# Substitutions in a minibinder against Neisseria meningitidis ferritin

The target was bacterial ferritin, an iron-storage protein, from Neisseria meningitidis serogroup A / serotype 4A. The site was a mostly helical stretch at its C-terminus, with both aliphatic and polar side chains.

Target sequence: MQGNQAVVDYMNELLSGELAARDQYFIHSRLYSEWGYTKLFERLNHEMEEETTHAEDFIRRILMLGGTPKMARAELNIGTDVVSCLKADLQTEYEVRDALKKGIKLCEEAQDYVSRDLMVAQLKDTEEDHAHWLEQQLRLIELIGEGNYYQSQL

Starting minibinder, 65 residues: GKMTKEELLAENRRLKANKKDLKRKLREVRKKVDDPKLFKFVLEQVKIILKNLDRQIEEIEKAYS

Backbone model:
């Protein structure tokens, strides 16, 4: 099947973002593990696995549309403590959210509803699960302090 | 490494101080947070932390009793 070239090209940009997020969450999960925060490690390792699934879905769709999957190198935002890692990850989720919204509009303009539905499903995950959870963590830290929060994440 | 008795007593004091501080912070959150859903979320997290702190304190006190 020959897909719309603008959609395929933009989906490769989304793919690059998903793989960057995956690598960033992989590194942050390992930092949490080294610091002894087992629950943070487990959550971020799960997030890394979900970003891998998101990337796989884009690769499969790009191939179906007759495109070639590719990745541009991206700079990762690696934190140095729990709070900076959470903030970096939340910023990454906002950037993914905004990129997905742009892709959805592009798919609608191209009448590529299958690619649109894929991006809408990922947008739901981004807003209602990934970003929401990070917002809750940072809000909890603000309200009860870092020390109490760290105790909850052992 | 295995903790000494002196390290266990210091950890017990630290855990009890954390518990007192967390209760104080929960009272502050109740005063300044108007959103009932947010307060319920915070309360649920605080209850989990307090239960874990109580369990850790009990285990330390058994170890040197």
């Amino acid at each position: 099947m020959q897909g719309n070239q603008a959609v395929v090209d933009y989906m490769n940009e989304l793919l690059s973002g998903e793989l960057a997020a995956r690598d960033q969450y992989f590194i942050h999960s390992r930092l949490y593990s080294e610091w002894g925060y087992t629950k943070l490690f487990e959550r971020l390792n799960h997030e890394m696995e979900e970003e891998t699934t998101h990337a796989e879905d884009f690769i499969r769709r790009i191939l179906m549309l007759g495109g070639t999957p590719k990745m541009a190198r991206a700079e990762l935002n690696i934190g140095t403590d729990v709070v900076s890692c959470l903030k970096a990850d939340l910023q990454t989720e906002y950037e993914v959210r905004d990129a997905l919204k742009k892709g959805i509009k592009l798919c609608e303009e191209a009448q590529d509803y299958v690619s649109r539905d894929l991006m809408v499903a990922q947008l739901k995950d981004t807003e209602e699960d990934h970003a929401h959870w990070l917002e809750q963590q940072l809000r909890l830290i603000e309200l009860i302090g870092e020390g109490n929060y760290y105790q909850s994440q052992l | 490494g295995k903790m000494t008795k002196e390290e266990l007593l210091a950890e017990n004091r630290r855990l009890k101080a954390n518990k007192k501080d967390l209760k104080r912070k929960l009272r502050e959150v109740r005063k300044k947070v108007d959103d009932p859903k947010l307060f319920k979320f915070v309360l649920e997290q605080v209850k989990i932390i307090l239960k874990n702190l109580d369990r850790q304190i009990e285990e330390i006190e058994k170890a040197y009793s």

Structures and outcomes alike were computed rather than measured, so every binding effect should be read as a prediction. Each mutant was made from and compared with the reference, the best design so far, which was initially the starting sequence.

## Alanine in place of Leu50

Alanine in place of Leu50, in binder helix 2, was predicted to be neutral for binding. Neither side chain had a lasting contact with the target, and the reference stayed.

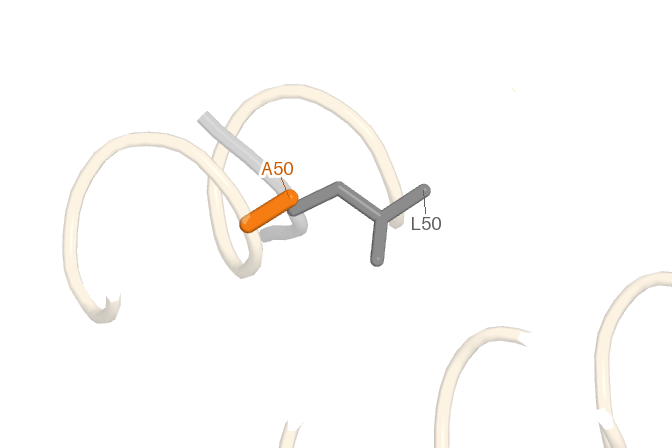
Alanine (orange) in place of Leu50 (gray), with no target residue (blue in other close-ups) near enough to draw. Dashes in these pictures mark polar contacts in a single prediction; a bond that most other predictions lack is treated as absent in the text.

## Arginine in place of Lys40

Here arginine in place of Lys40 was examined, and predicted binding was unaffected. Neither cationic residue engaged the target from this helix 2 position, and lysine was retained.

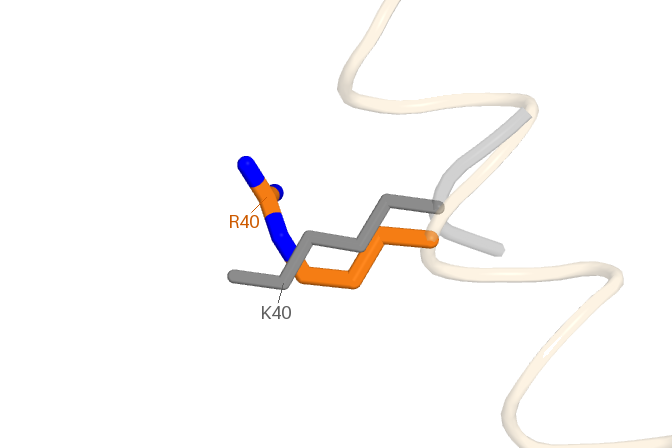
Arginine in place of Lys40, with no target residue near enough to draw.

## Glycine in place of Arg14

Bearing glycine in place of Arg14, the binder was expected to bind about as strongly. This helix 1 arginine had only grazed target Gln151, so there was apparently little to lose. The reference stayed.

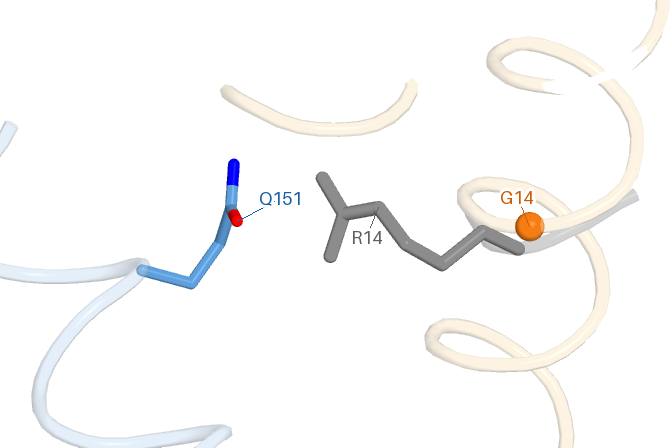
Glycine in place of Arg14, with target Gln151.

## Proline in place of Leu53

Proline in place of Leu53 was predicted to destabilize binding and was dropped. Leucine had rested against target Gln151, whereas the mutant could not be placed reliably. Proline lacks a backbone amide hydrogen and may have disrupted binder helix 2.

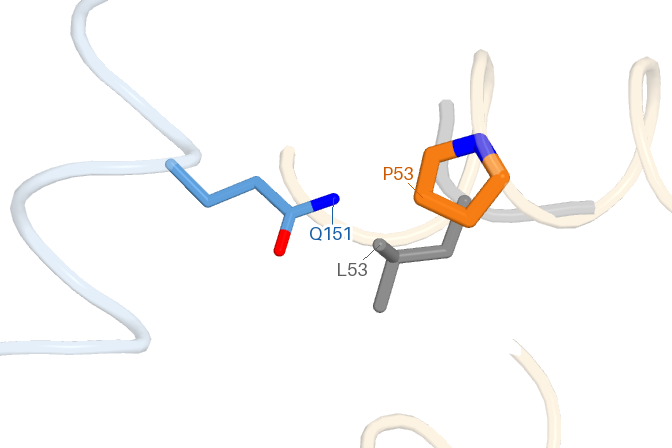
Proline in place of Leu53, with target Gln151.

## Tyrosine in place of Lys25

Tyrosine in place of Lys25 was examined next, and modelled binding was greatly diminished. From helix 1, lysine had lain against target Ile144 and hydrogen-bonded to its backbone. The mutant gave no dependable model, but a rigid ring probably could not reproduce both roles. Lysine was retained.

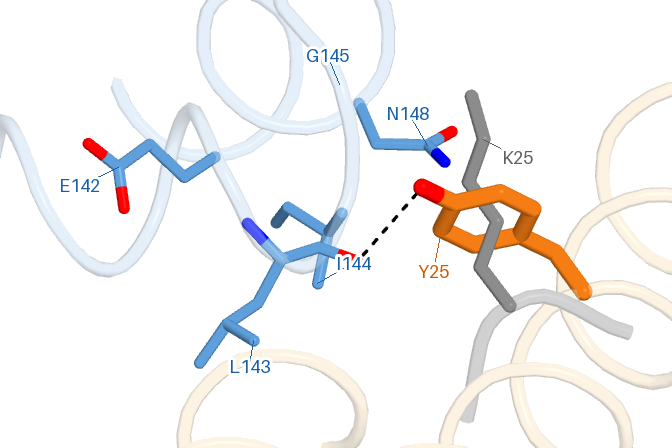
Tyrosine in place of Lys25, with target Glu142, Leu143, Ile144, Gly145 and Asn148.

## Tyrosine in place of Leu22

With tyrosine in place of Leu22, the binder was expected to bind far less strongly. This helix 1 leucine had nestled against target Ile144 and Asn148. The mutant's placement was uncertain, perhaps because the ring was too large for that space, and the reference stayed.

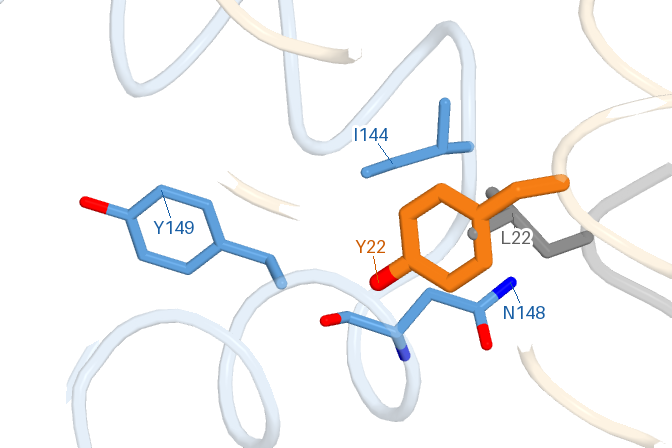
Tyrosine in place of Leu22, with target Ile144, Asn148 and Tyr149.

## Glutamate in place of Lys62

For glutamate in place of Lys62, the computed verdict was neutral. The charge reversal lay late in helix 2, where neither residue held a target contact. It was not carried forward.

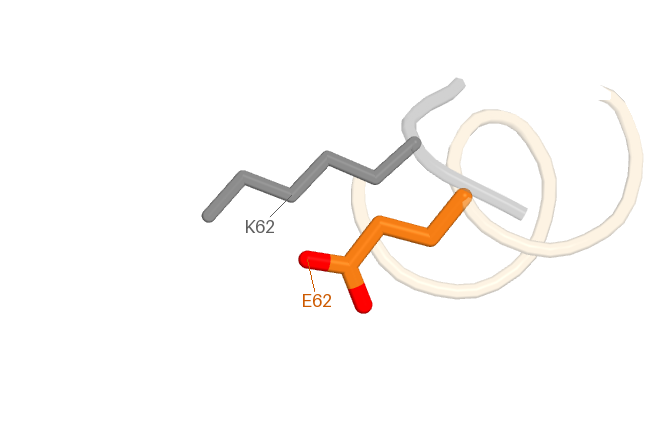
Glutamate in place of Lys62, with no target residue near enough to draw.

## Phenylalanine in place of Arg14

Phenylalanine in place of Arg14 left predicted binding unaffected and was not kept. Arginine's faint contact with target Gln151 disappeared, and the ring found no steady partner. As with glycine, the position seemed to matter little.

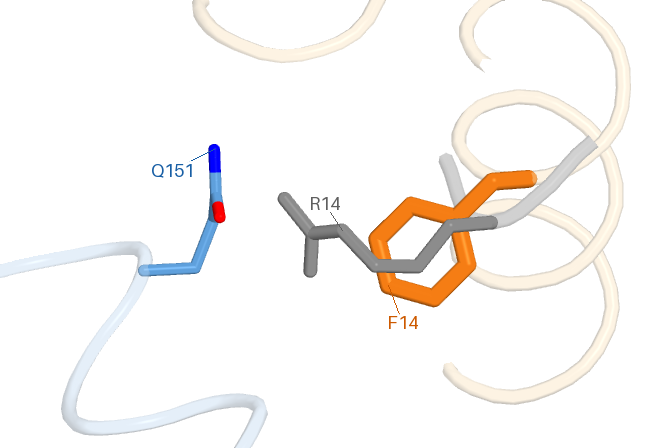
Phenylalanine in place of Arg14, with target Gln151.

## Lysine in place of Glu28

Bearing lysine in place of Glu28, the binder had about the same predicted affinity, and the reference stayed. Neither residue engaged the target from helix 1. Binder Leu53 lost its contact with target Gln151 and, as in every earlier neutral mutant, binder Asp21 lost its hydrogen bond to target Asn148, suggesting that both were dispensable.

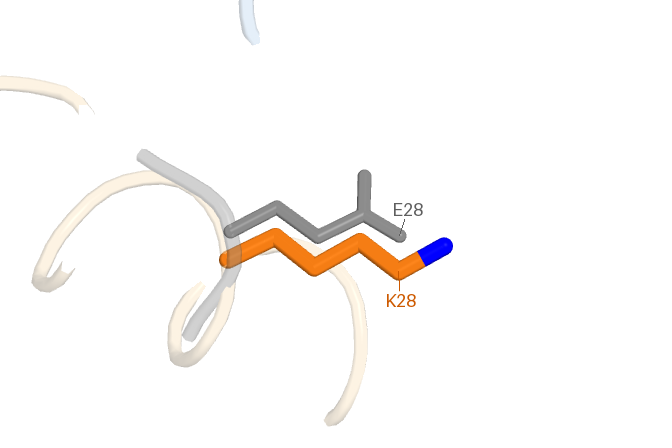
Lysine in place of Glu28, with no target residue near enough to draw.

## Tryptophan in place of Val42

Tryptophan in place of Val42 was predicted to be strongly destabilizing for binding and was discarded. The small helix 2 valine had sat against target Leu140. No reliable complex emerged for the mutant, plausibly because the bulky indole held the helices of binder and target apart.

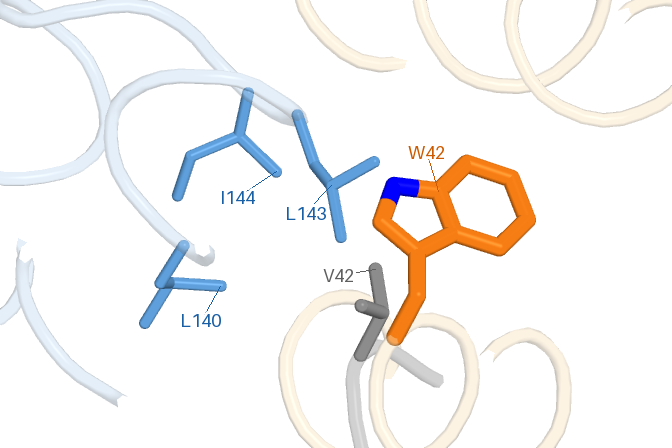
Tryptophan in place of Val42, with target Leu140, Leu143 and Ile144.

## Glutamate in place of Leu22 and arginine in place of Gln56

Glutamate in place of Leu22 was examined together with arginine in place of Gln56. Predicted binding fell sharply, and neither was kept. Leucine had contacted target Ile144 and Asn148, while glutamine, in helix 2, had hydrogen-bonded to target Gln151. The mutant had no trustworthy bound arrangement. Burying a carboxylate beside target Ile144 could have been costly, but neither substitution was tested alone.

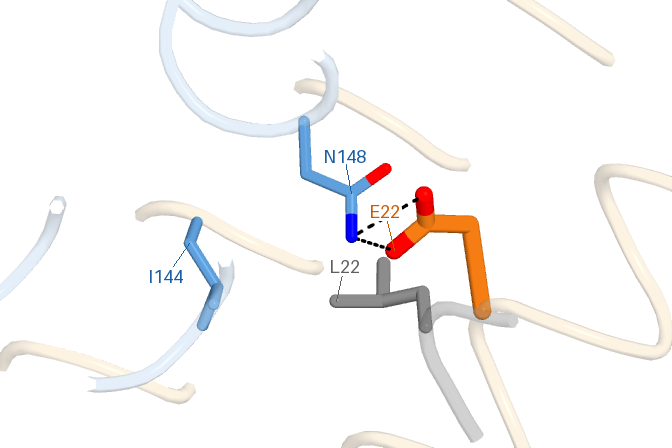
Glutamate in place of Leu22, with target Ile144 and Asn148.

## Phenylalanine in place of Leu38

With phenylalanine in place of Leu38, the binder was expected to bind more strongly. Early in helix 2, the ring preserved leucine's contacts with target Arg139 and Leu143 and also reached target Gln136, probably covering more surface. Binder Ile49 additionally met target Gln151, and binder Asn52 hydrogen-bonded to that residue's backbone. This mutant became the reference.

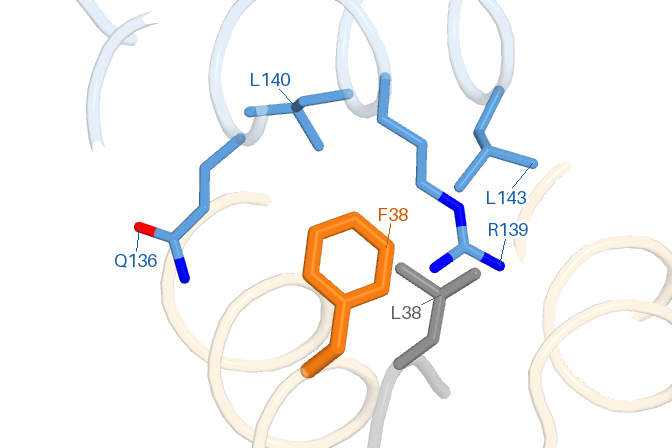
Phenylalanine in place of Leu38, with target Gln136, Arg139, Leu140 and Leu143.

## Glutamine in place of Asn52

For glutamine in place of Asn52, the predicted verdict was neutral, and asparagine stayed. The longer helix 2 amide lost the backbone hydrogen bond to target Gln151 and only brushed target Lys39, Gln151 and Ser152. New contacts from binder Lys32 and Val33 to target Leu143 may have compensated.

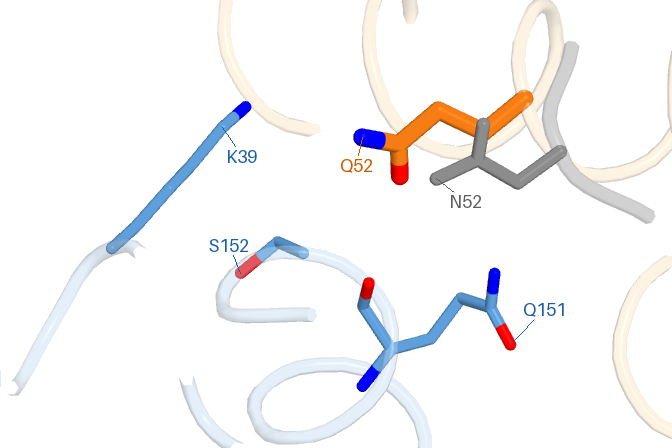
Glutamine in place of Asn52, with target Lys39, Gln151 and Ser152.

## Aspartate in place of Phe38

Here aspartate in place of Phe38 was examined, and modelled binding was greatly diminished. Aspartate formed a salt bridge with target Arg139 but gave up the ring's packing against target Gln136, Arg139 and Leu143. Binder Val42 also parted from target Leu140, and binder Asn52 lost its hydrogen bond. Charge pairing apparently could not replace nonpolar coverage, and phenylalanine was retained.

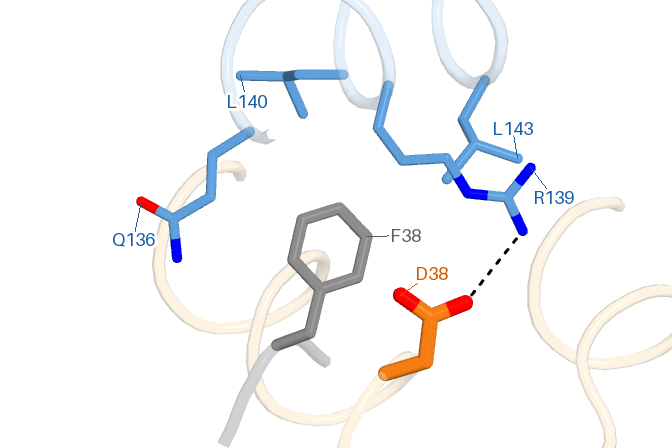
Aspartate in place of Phe38, with target Gln136, Arg139, Leu140 and Leu143.

## Histidine in place of Gln56

Bearing histidine in place of Gln56, the binder was predicted to bind less strongly. Glutamine's hydrogen bond to target Gln151 vanished, and histidine made no lasting contact, perhaps because its ring could not match the flexible amide's geometry. The reference stayed.

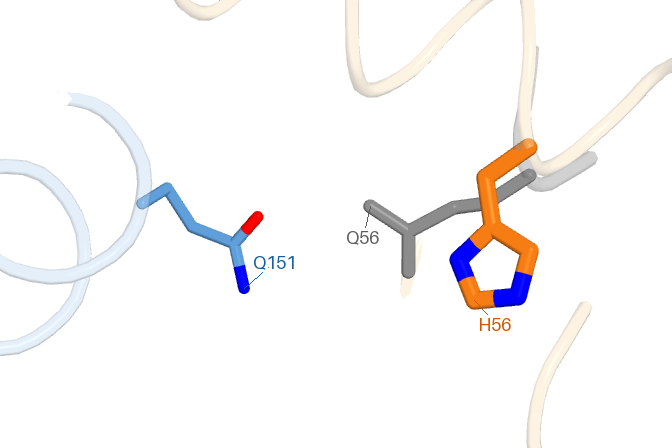
Histidine in place of Gln56, with target Gln151.

## Leucine in place of Phe38 and methionine in place of Leu53

Leucine in place of Phe38, combined with methionine in place of Leu53, was predicted to destabilize binding. Binder position 38 lost its reach to target Gln136, while position 53 traded a marginal contact with target Gln151 for one with Asn148. The earlier comparison at position 38 suggested that the reversion contributed, but methionine's effect was unresolved. Neither was kept.

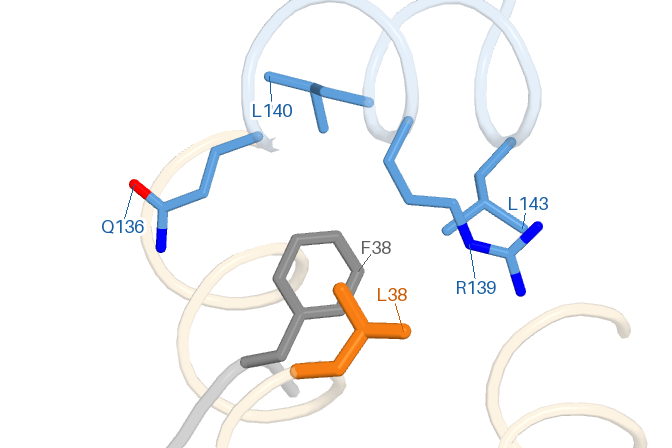
Leucine in place of Phe38, with target Gln136, Arg139, Leu140 and Leu143.

## Glutamine in place of Asn18

Glutamine in place of Asn18 was examined next, and predicted binding was greatly enhanced. The helix 1 asparagine had scarcely reached target Asn148, whereas glutamine hydrogen-bonded to it and to the backbone of target Gly147. The extra methylene probably brought the amide within range. This mutant, which also carried Phe38, became the reference.

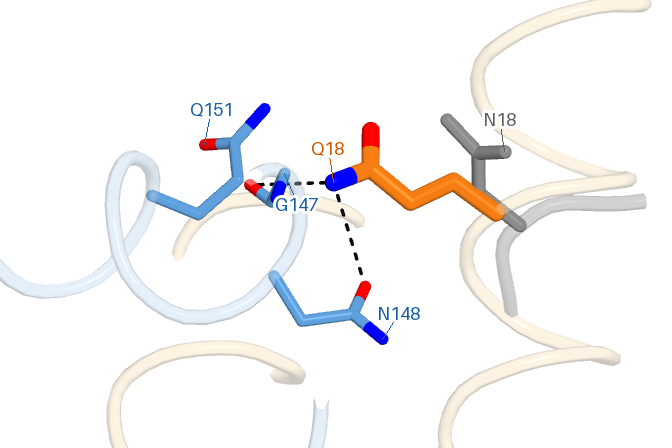
Glutamine in place of Asn18, with target Gly147, Asn148 and Gln151.

## Isoleucine in place of Leu22 and tyrosine in place of Gln45

With isoleucine in place of Leu22 and tyrosine in place of Gln45, the binder was expected to bind more strongly and became the reference. Isoleucine preserved the contacts with target Ile144 and Asn148. In helix 2, tyrosine kept glutamine's contact with target Leu140, reached target Ser152 and hydrogen-bonded to target Gln137.

Elsewhere, binder Gln18 gained packing and a hydrogen bond with target Gln151, binder Ile48 met target Ser152, and binder Phe38 lost target Gln136. Neither substitution could be credited alone.

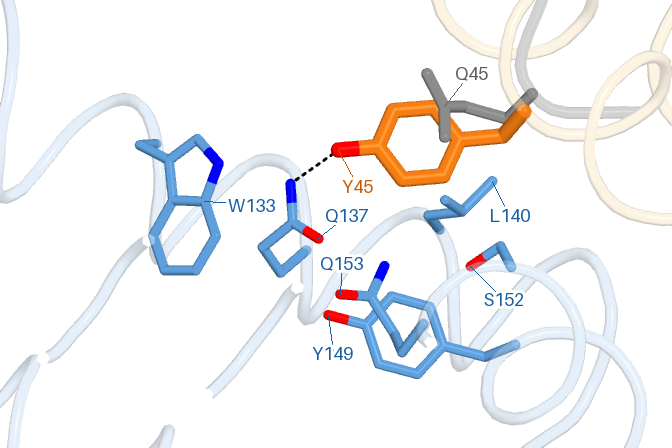
Tyrosine in place of Gln45, with target Trp133, Gln137, Leu140, Tyr149, Ser152 and Gln153.

## Asparagine in place of Tyr45

Asparagine in place of Tyr45 was predicted to be neutral for binding, and the reference stayed. Asparagine still lay against target Leu140 but no longer engaged target Gln137 or Ser152, and binder Gln18 lost its packing against target Gln151. Tyrosine's additional contacts therefore seemed inessential.

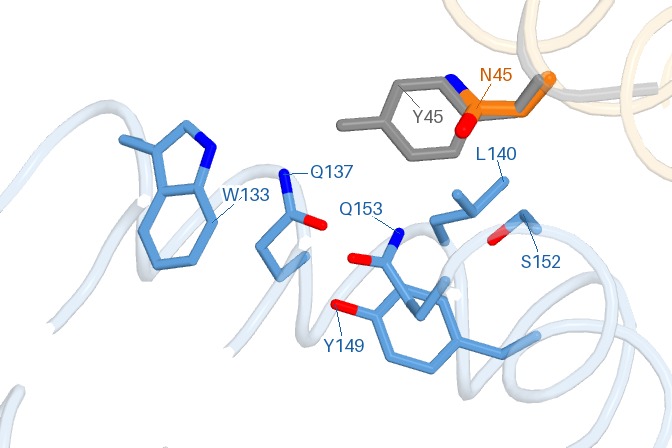
Asparagine in place of Tyr45, with target Trp133, Gln137, Leu140, Tyr149, Ser152 and Gln153.

## The final design and what the target favored

The best design carried Gln18, Ile22, Phe38 and Tyr45. Its interface was modelled with confidence, and its predicted binding was far better than that of the start.

Final sequence: GKMTKEELLAENRRLKAQKKDIKRKLREVRKKVDDPKFFKFVLEYVKIILKNLDRQIEEIEKAYS

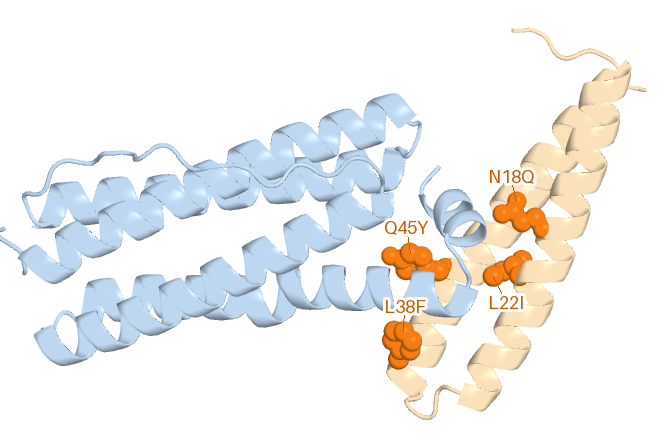
The final complex, with the target in pale blue, the binder in pale orange and side chains differing from the start as orange spheres.

Along target Leu140, Leu143 and Ile144, the predictions favored nonpolar binder residues of fitting size: leucine or isoleucine at 22, valine at 42 and phenylalanine at 38. They also favored keeping binder Lys25, which offered target Ile144 both an aliphatic stem and a hydrogen bond to its backbone.

Around target Gly147, Asn148 and Gln151, they favored amides long enough to hydrogen-bond, namely glutamine at binder positions 18 and 56. Binder position 45 accepted tyrosine or asparagine against target Leu140, and the substitutions tried at 14, 28, 40, 50, 52 and 62 made little difference.

In the binder, the predictions argued against large aromatics at 22, 25 and 42, proline at helical position 53, histidine at 56, and trading the packing at 38 for a salt bridge.